# Shaping a minibinder for the RsbRD N-terminal domain

The target is a bacterial protein containing an RsbT co-antagonist RsbRD N-terminal domain; the sequence here may cover just one domain.

Target sequence: MELQKALANKKKEILSLWIERTLDSYASPGFFKQSQDPFANPVGSNISAGLTSIYELLLTDTDQQAYCQPIDQVVRIRAVQDFTPAQAVAPFLELKWVVKQVFSLDKETKPLLGLLDQLDCTIDGIALTAFNIYSECREQLYQNRIRELKSGSAILTDAACPSALMRQHLDTSGPDAGK

The starting minibinder has 73 residues: GIMRRLKRLYEEIKRAFDSGSDSNAELFEIAINFVYRNADELSKDPDLQQLSAFVLSGELFVEKFLEMIRKIL

In silico complex, binder last:
């Protein structure tokens, strides 16, 4: 059995473990595992969707540029939620370990464990992309914090209607809703 | 702090939505900026983390967003 076929055959088991481990990084992991509804559980649903898309791209030997959108889907949420860069990137570095656990349990895939180093370049590229996206998100947060401190106070926020403050950045027609 | 800011966000978005005074794109930008300005406080419990993730997913349904805030308040 070749490596790519085994990775496709074990997709459900690998994604189940990979998503579970990623959600286990939250303080209340059960809260984010309880529903697949994107309105009831946007954290769990977006992490599940993003990791699924990343895995599907890995199965098709796709260019590194194609990974940017699903990596952004996962990392942008976690960058806002006060994870360190190591914590935000760690799930992507753990993918090889996740595959090892799943392959070790089946006698048809266990002989393929020696081939998993073939994933290293792709996983490294995913992790480096995740780090760049994390850094961009944190820069946006830092710029917003600097602007908030310079604006001076909760008194300004309390004294002004939020709609009056927000009219200063009215046009969002450039960003699309597919983020 | 954050609960008072959430209450004001709720009242502004609800008023604008009910009156039709702002487009969905304008309401979406308001929500995104609120998430970035308040990220540290929104990271402190799971309901607030769900709110941030909903906004960042880019699938803003205004009625669902208002319902999420109301349940938190």
């Amino acid at each position: 059995m070749e490596l790519q076929k085994a990775l496709a055959n074990k997709k459900k088991e690998i994604l189940s473990l990979w998503i579970e481990r990623t959600l286990d990084s939250y303080a209340s992991p059960g809260f984010f595992k309880q529903s697949q509804d994107p309105f009831a559980n946007p954290v769990g649903s977006n992490i599940s969707a993003g990791l699924t898309s990343i895995y599907e791209l890995l199965l098709t030997d796709t260019d590194q540029q194609a990974y940017c959108q699903p990596i952004d889907q996962v990392v942008r949420i976690r960058a806002v939620q006060d994870f360190t860069p190591a914590q935000a990137v760690a799930p992507f570095l753990e993918l090889k370990w996740v595959v090892k656990q799943v392959f070790s349990l089946d006698k048809e895939t266990k002989p393929l464990l020696g081939l998993l180093d073939q994933l290293d370049c792709t996983i490294d590229g995913i992790a480096l992309t995740a780090f760049n996206i994390y850094s961009e998100c944190r820069e946006q947060l830092y710029q917003n914090r600097i602007r908030e401190l310079k604006s001076g106070s909760a008194i300004l926020t309390d004294a002004a209607c939020p709609s009056a403050l927000m009219r200063q950045h009215l046009d969002t027609s450039g960003p699309d809703a597919g983020k | 702090g954050i609960m008072r800011r959430l209450k004001r966000l709720y009242e502004e978005i609800k008023r604008a939505f009910d009156s039709g005074s702002d487009s969905n794109a304008e309401l979406f930008e308001i929500a995104i900026n609120f998430v970035y300005r308040n990220a540290d406080e929104l990271s402190k419990d799971p309901d607030l983390q769900q709110l941030s993730a909903f906004v960042l997913s880019g699938e803003l349904f205004v009625e669902k967003f208002l319902e999420m805030i109301r349940k938190i308040l």

The target's binding site spans helices and loops. It offers hydrophobic surface at Phe31, Phe32, Phe39, Pro42, Val43, Ile77, Val80 and Leu141, alongside polar and charged residues including Arg76, Gln81, Gln140, Asn144, Arg145 and Glu148.

All structures are computed, and changes in binding reflect how a prediction model scores each interface, not measurements. Each variant is built from and compared with the baseline, the best design so far.

## 1. What happens with Ile30 to Leu and Phe54 to Leu?

The binder's Ile30, in helix 2, has no consistent target contact, while Phe54, in helix 3, rests against the target's Phe39 and Pro42. Predicted affinity falls sharply, and the starting design remains the baseline. The model cannot place this variant reliably. Losing an aromatic ring beside Phe39 is a plausible cause, though the two mutations cannot be separated.

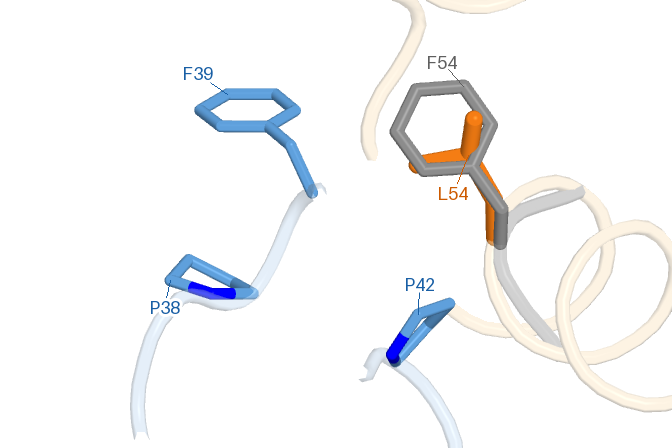
Phe54 to Leu, overlaid on the earlier pose, with the old side chain gray, the new one orange, and target residues Pro38, Phe39 and Pro42 blue. Only one of the repeated predictions is pictured each time, with dashes for its possible hydrogen bonds; the discussion ignores those that don't recur across predictions.

## 2. What does Asp47 to Ala do?

Asp47, in binder helix 3, only grazes the target's Phe31. The variant is expected to be a stronger binder and becomes the baseline. Alanine touches Phe31 just as lightly, so contacts do not explain the gain. It may stabilize the helix or remove an awkward charge near a hydrophobic patch.

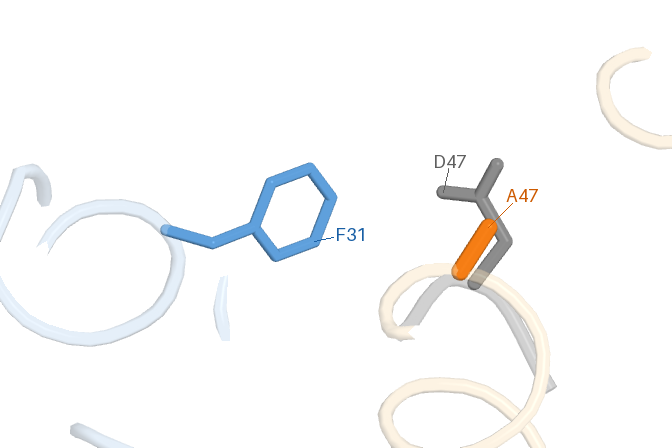
Asp47 to Ala beside the target's Phe31.

## 3. How do Asp22 to Lys and Ala25 to Glu fare?

Neither Asp22, in a binder loop, nor Ala25, in helix 2, keeps contact with the target. Predicted affinity rises, and both mutations join Ala47 in the baseline. The new residues make no lasting contact either. An indirect effect on charge balance or helix stability is possible, and either mutation could be responsible.

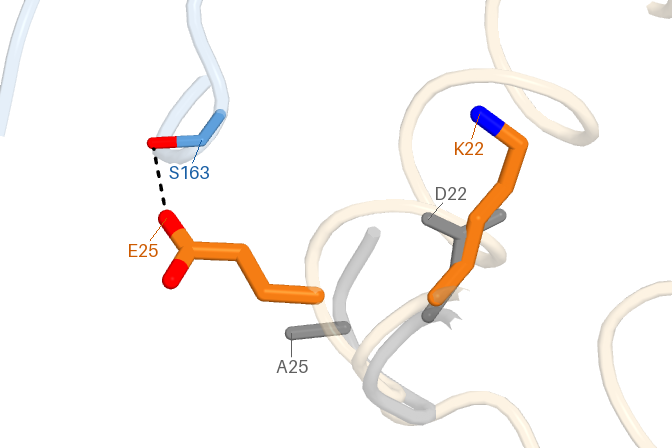
Asp22 to Lys and Ala25 to Glu with the target's Ser163, the old binder overlaid on the new pose.

## 4. What follows from Tyr36 to Arg?

From binder helix 2, Tyr36 hydrogen-bonds to the target's Arg76 and Gln140 and lies against Val80, Leu141 and Asn144. This variant is far inferior by the score and is set aside. Arginine retains only Gln140 and Leu141 as partners, the binder shifts, and its Arg37 loses a salt bridge to the target's Glu148. A flexible, charged chain probably cannot fill this partly hydrophobic site as tyrosine does.

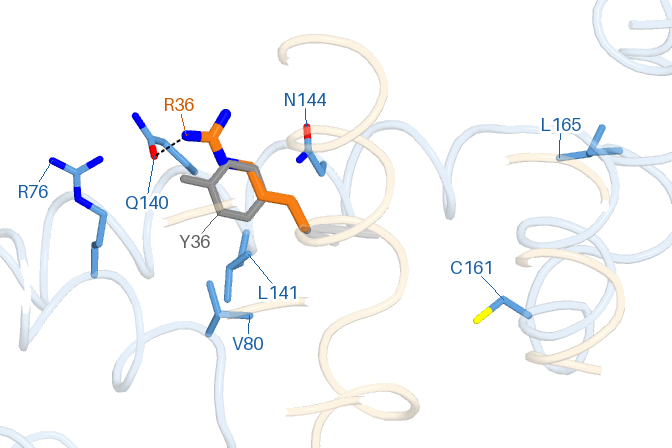
Tyr36 to Arg among target residues Arg76, Val80, Gln140, Leu141 and Asn144.

## 5. What is the effect of Glu29 to His?

Glu29 sits in binder helix 2 without a regular partner on the target. The variant is expected to be a much weaker binder, so glutamate stays. No dependable bound arrangement emerges, and the contacts offer no explanation. Glutamate may matter through its charge or its support of the helix.

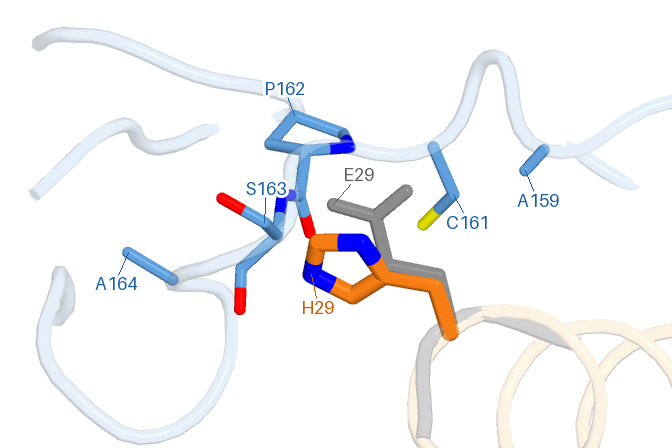
Glu29 to His, overlaid on the earlier pose, with target residues Ala159, Cys161, Pro162, Ser163 and Ala164.

## 6. What about Arg37 to Glu with Ala53 to Leu?

Arg37, in binder helix 2, forms a salt bridge with the target's Glu148. Ala53, in helix 3, nestles against the target's Pro42, Val43 and Ile77. Predicted affinity falls steeply, and neither mutation is kept. The variant's placement is uncertain. Glutamate could repel Glu148, leucine could crowd a space suited to a methyl group, or both.

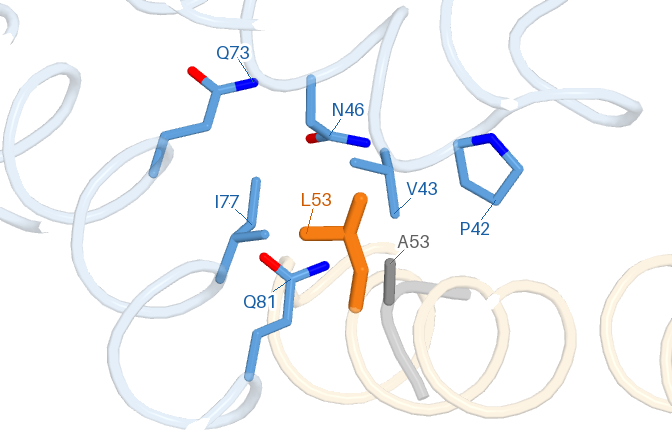
Ala53 to Leu with target residues including Pro42, Val43 and Ile77.

## 7. How does Leu56 to Asp turn out?

Leu56, in binder helix 3, leans on the target's Arg76, Ile77 and Val80. By the score, the variant is greatly inferior, and the baseline stands. The model finds no convincing way to dock it. Although aspartate might pair with Arg76, putting a charge against Ile77 and Val80 likely costs more than that would return.

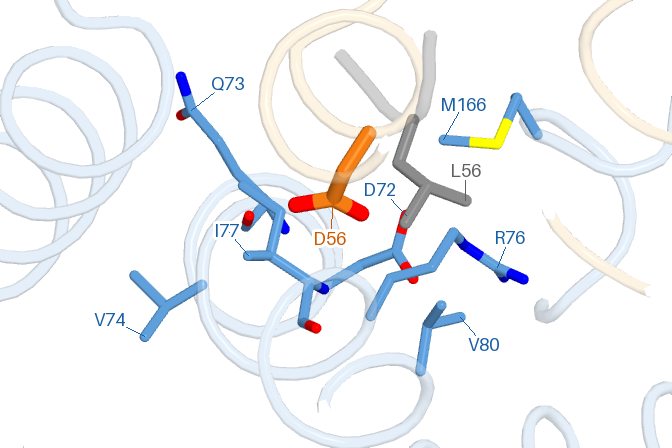
Leu56 to Asp, overlaid on the earlier pose, with target residues including Arg76, Ile77 and Val80.

## 8. What comes of Asn33 to Phe and Pro46 to Asp?

Asn33, in binder helix 2, brushes the target's Asn144 and Leu156; Pro46, in helix 3, sits against the target's Phe31 and Phe32. A weaker binder is expected, and the pair is dropped.

In a shifted pose, Phe33 meets the target's Leu165, Met166 and His169, while Asp46 keeps both phenylalanine contacts and hydrogen-bonds to Ser28. Binder helix 1 gains contacts, but the binder's Tyr36 and Gln49 part from the target's Asn144 and Gln81, respectively. The new interactions apparently do not repay the disruption.

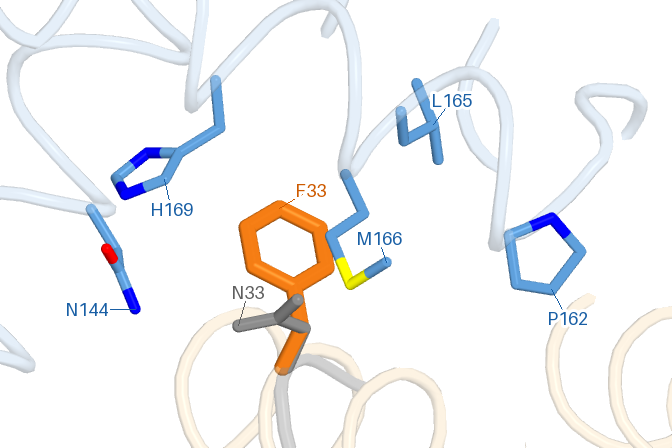
Asn33 to Phe with target residues including Leu165, Met166 and His169, the old binder overlaid on the new pose.

## 9. Where do Arg8 to Trp and Lys64 to Leu lead?

Arg8, in binder helix 1, has no persistent target contact; Lys64, in helix 4, lies against the target's Phe39. Predicted affinity falls, leaving the baseline as it is. Trp8 finds no steady partner and Leu64 still meets Phe39, though the pose moves. These contacts do not reveal which mutation hurts, or why.

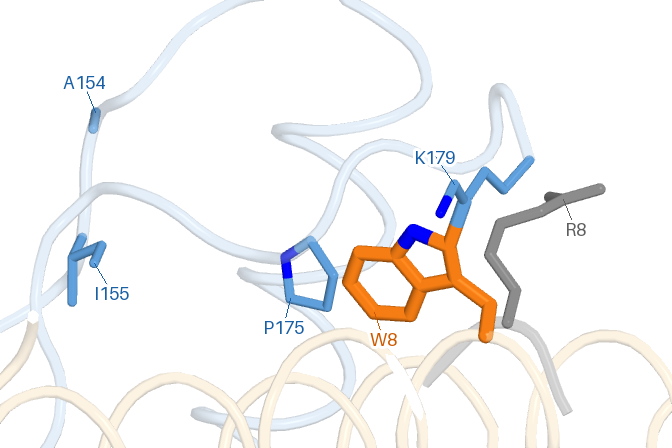
Arg8 to Trp with target residues Ala154, Ile155, Pro175 and Lys179.

## 10. What does Ser43 to Thr bring?

Ser43, in binder helix 2, hydrogen-bonds to the backbone of the target's Val80 and touches Gln81. Predicted affinity is about unchanged, and serine stays. Threonine lacks that hydrogen bond but contacts both Gln81 and Asp82, while the binder's Gln49 loses its packing against Gln81. The gains and losses may roughly cancel.

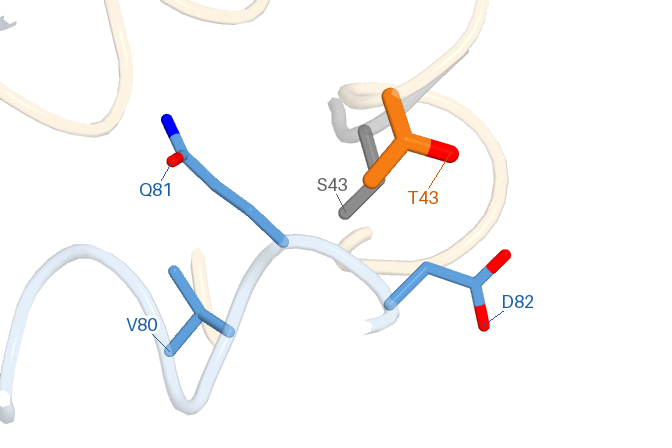
Ser43 to Thr beside the target's Val80, Gln81 and Asp82.

## 11. How do Arg37 to Asp and Ser43 to Leu compare with the baseline?

In binder helix 2, Arg37 pairs with the target's Glu148, and Ser43 engages Val80 and Gln81. The variant is inferior by the score and is not carried forward. Asp37 hydrogen-bonds to the target's Asn144 but brings a negative charge close to Glu148. Leu43 touches Gln81 and Asp82 without serine's hydrogen bond, and the binder's Gln49 loses its hold on Gln81. Charge repulsion would fit both acidic replacements of Arg37, though neither is tested alone.

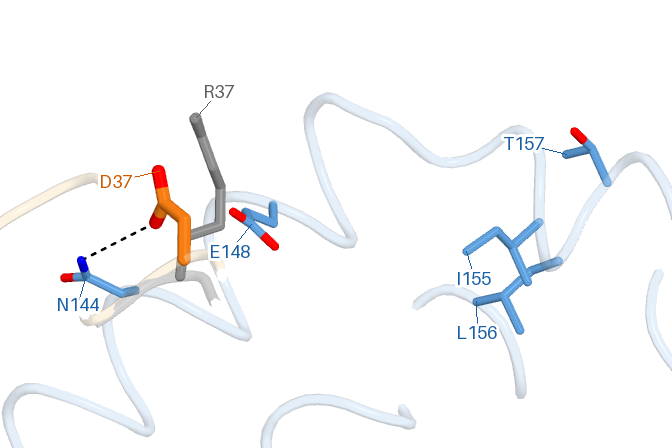
Arg37 to Asp with target residues including Asn144 and Glu148.

## 12. What results from Glu29 to Thr and Asn33 to Trp?

Both lie in binder helix 2, where Glu29 has no stable target contact and Asn33 skims the target's Asn144 and Leu156. Predicted affinity falls a long way, so both are discarded. Thr29 remains unengaged, Trp33 rests on Asn144, and the binder shifts, its Met68 meeting the target's Phe39. Losing glutamate may be the cause, as with His29, but tryptophan's bulk could also contribute.

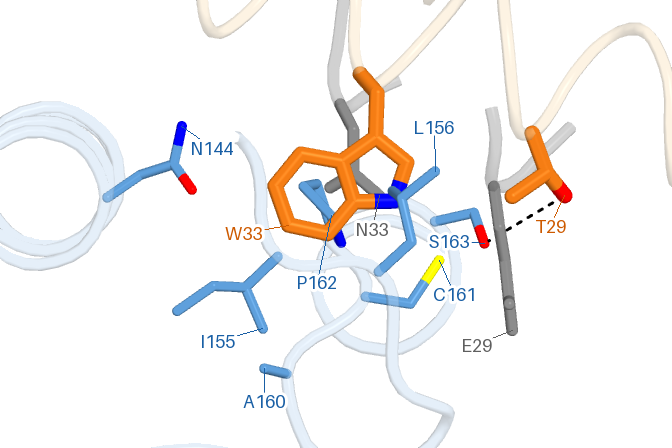
Glu29 to Thr and Asn33 to Trp with target residues including Asn144, Leu156 and Pro162.

## 13. What happens with Gln49 to Ile?

Gln49, in binder helix 3, contacts the target's Tyr26, Phe32 and Gln81, with a backbone hydrogen bond to Gln81. The variant is superior by the score, and Ile49 enters the baseline.

Isoleucine keeps only the Phe32 contact, and the pose adjusts. The binder's Asn33 now hydrogen-bonds to the target's Asn144, its Ala39 meets Val80, and its Leu56 makes a backbone hydrogen bond to Arg76, while its Pro46 leaves Phe32. The benefit may come from this reseating as well as from a hydrophobic partner for Phe32.

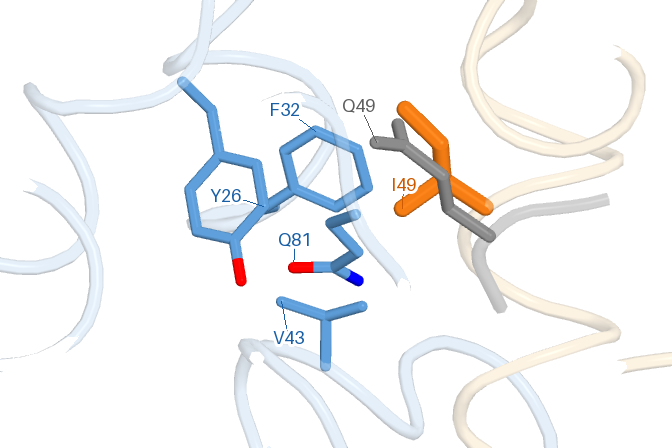
Gln49 to Ile among the target's Tyr26, Phe32, Val43 and Gln81.

## 14. How do Tyr36 to Trp and Lys64 to Glu fare?

The binder's Tyr36 contacts the target's Val80, Leu141 and Asn144 and hydrogen-bonds to Gln140; its Lys64 rests on Phe39. The result is expected to be a far weaker binder and is not kept. Trp36 loses the Gln140 hydrogen bond and the Asn144 contact, while Glu64 still touches Phe39. The binder's Ile49 reaches Gln81, but its Asn33 and Ala39 lose their newly gained interactions. A specific need for tyrosine would agree with the Arg36 variant, although Glu64 may share the blame.

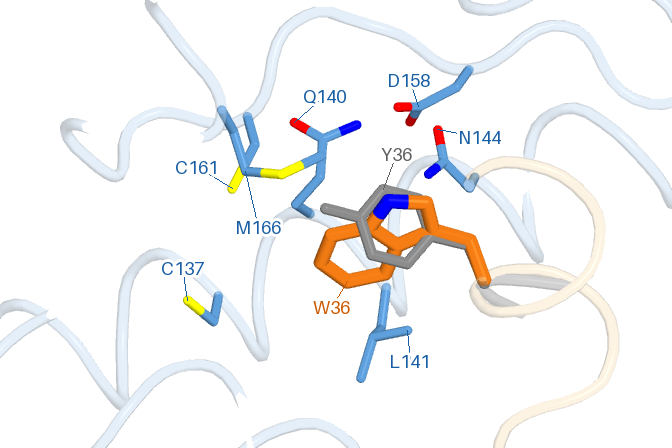
Tyr36 to Trp with target residues including Gln140, Leu141 and Asn144, the old binder overlaid on the new pose.

## 15. What does Ala47 to Val do?

Ala47, in binder helix 3, makes glancing contact with the target's Phe31. The score puts the variant about level with the baseline, which keeps alanine. Valine's contact is equally faint, suggesting that the earlier gain here owes more to removing aspartate than to a precise fit.

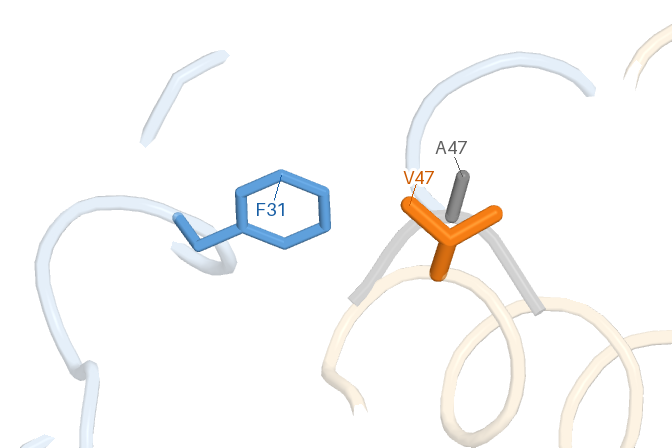
Ala47 to Val beside the target's Phe31.

## 16. What is the effect of Phe61 to Gln?

Phe61, in a binder loop, lies against the target's Phe39. Predicted affinity holds roughly steady, and the baseline is retained. Glutamine also contacts Phe39, while the binder's Gln50 trades packing against the target's Phe31 for a hydrogen bond to its backbone. An aromatic ring seems dispensable at position 61.

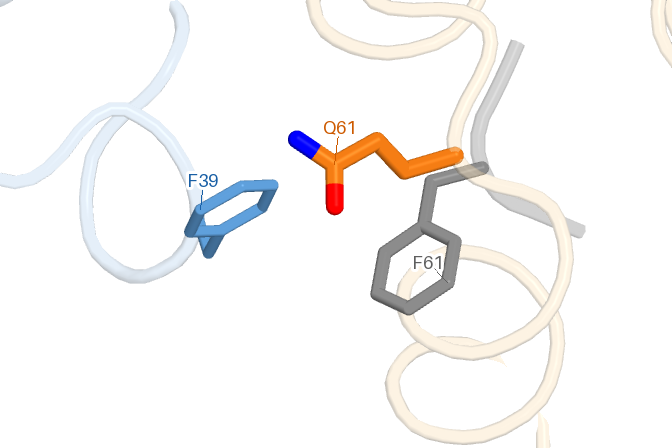
Phe61 to Gln beside the target's Phe39.

## Which design ranks highest?

Variant 13 is the best overall, carrying Asp22 to Lys, Ala25 to Glu, Asp47 to Ala and Gln49 to Ile. It is expected to be a much stronger binder than the start, and its interface is predicted with confidence.

Final sequence: GIMRRLKRLYEEIKRAFDSGSKSNEELFEIAINFVYRNADELSKDPALIQLSAFVLSGELFVEKFLEMIRKIL

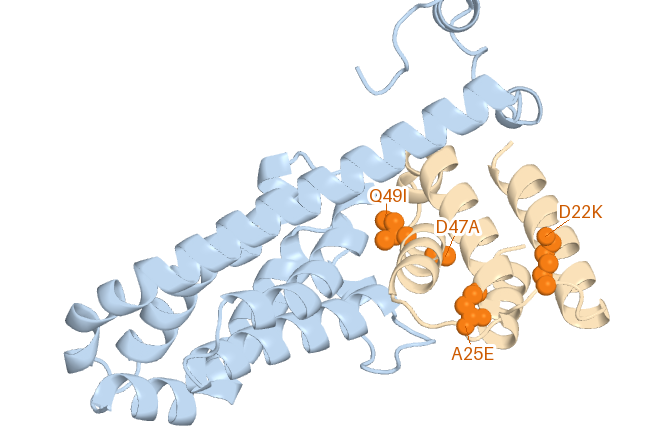
The final complex, with the target pale blue, the binder pale orange, and side chains that differ from the start as orange spheres.

## What does this target want from a binder?

The predictions favor an interface carried by binder helices 2 and 3. In helix 2, they favor tyrosine at 36, with a ring for the target's Val80 and Leu141 and a hydrogen bond for Gln140. The binder's Arg37 and Asp40 complement the target's Glu148 and Arg145, its Asn33 bonds to Asn144, and either serine or threonine suits position 43.

In helix 3, the favored face is largely hydrophobic: the binder's Ile49 meets the target's Phe32, small Ala53 fits against Pro42, Val43 and Ile77, Phe54 covers Phe39 and Pro42, and Leu56 meets Ile77 and Val80. The binder's Gln50, never varied, adds hydrogen bonds to the target's Asn41 and the backbone of Val43. Binder position 47 does well with a small nonpolar residue, 61 tolerates glutamine, and Lys22 and Glu25 are favored as a pair.

The clearest things to avoid in the binder are arginine at 36, aspartate at 56 and histidine at 29, even though Glu29 has no steady target contact. With less certainty, because the mutations come in pairs, the predictions also discourage acidic residues at 37 or 46, bulky ones at 33 or 53, tryptophan at 36, and replacing Phe54 or Lys64.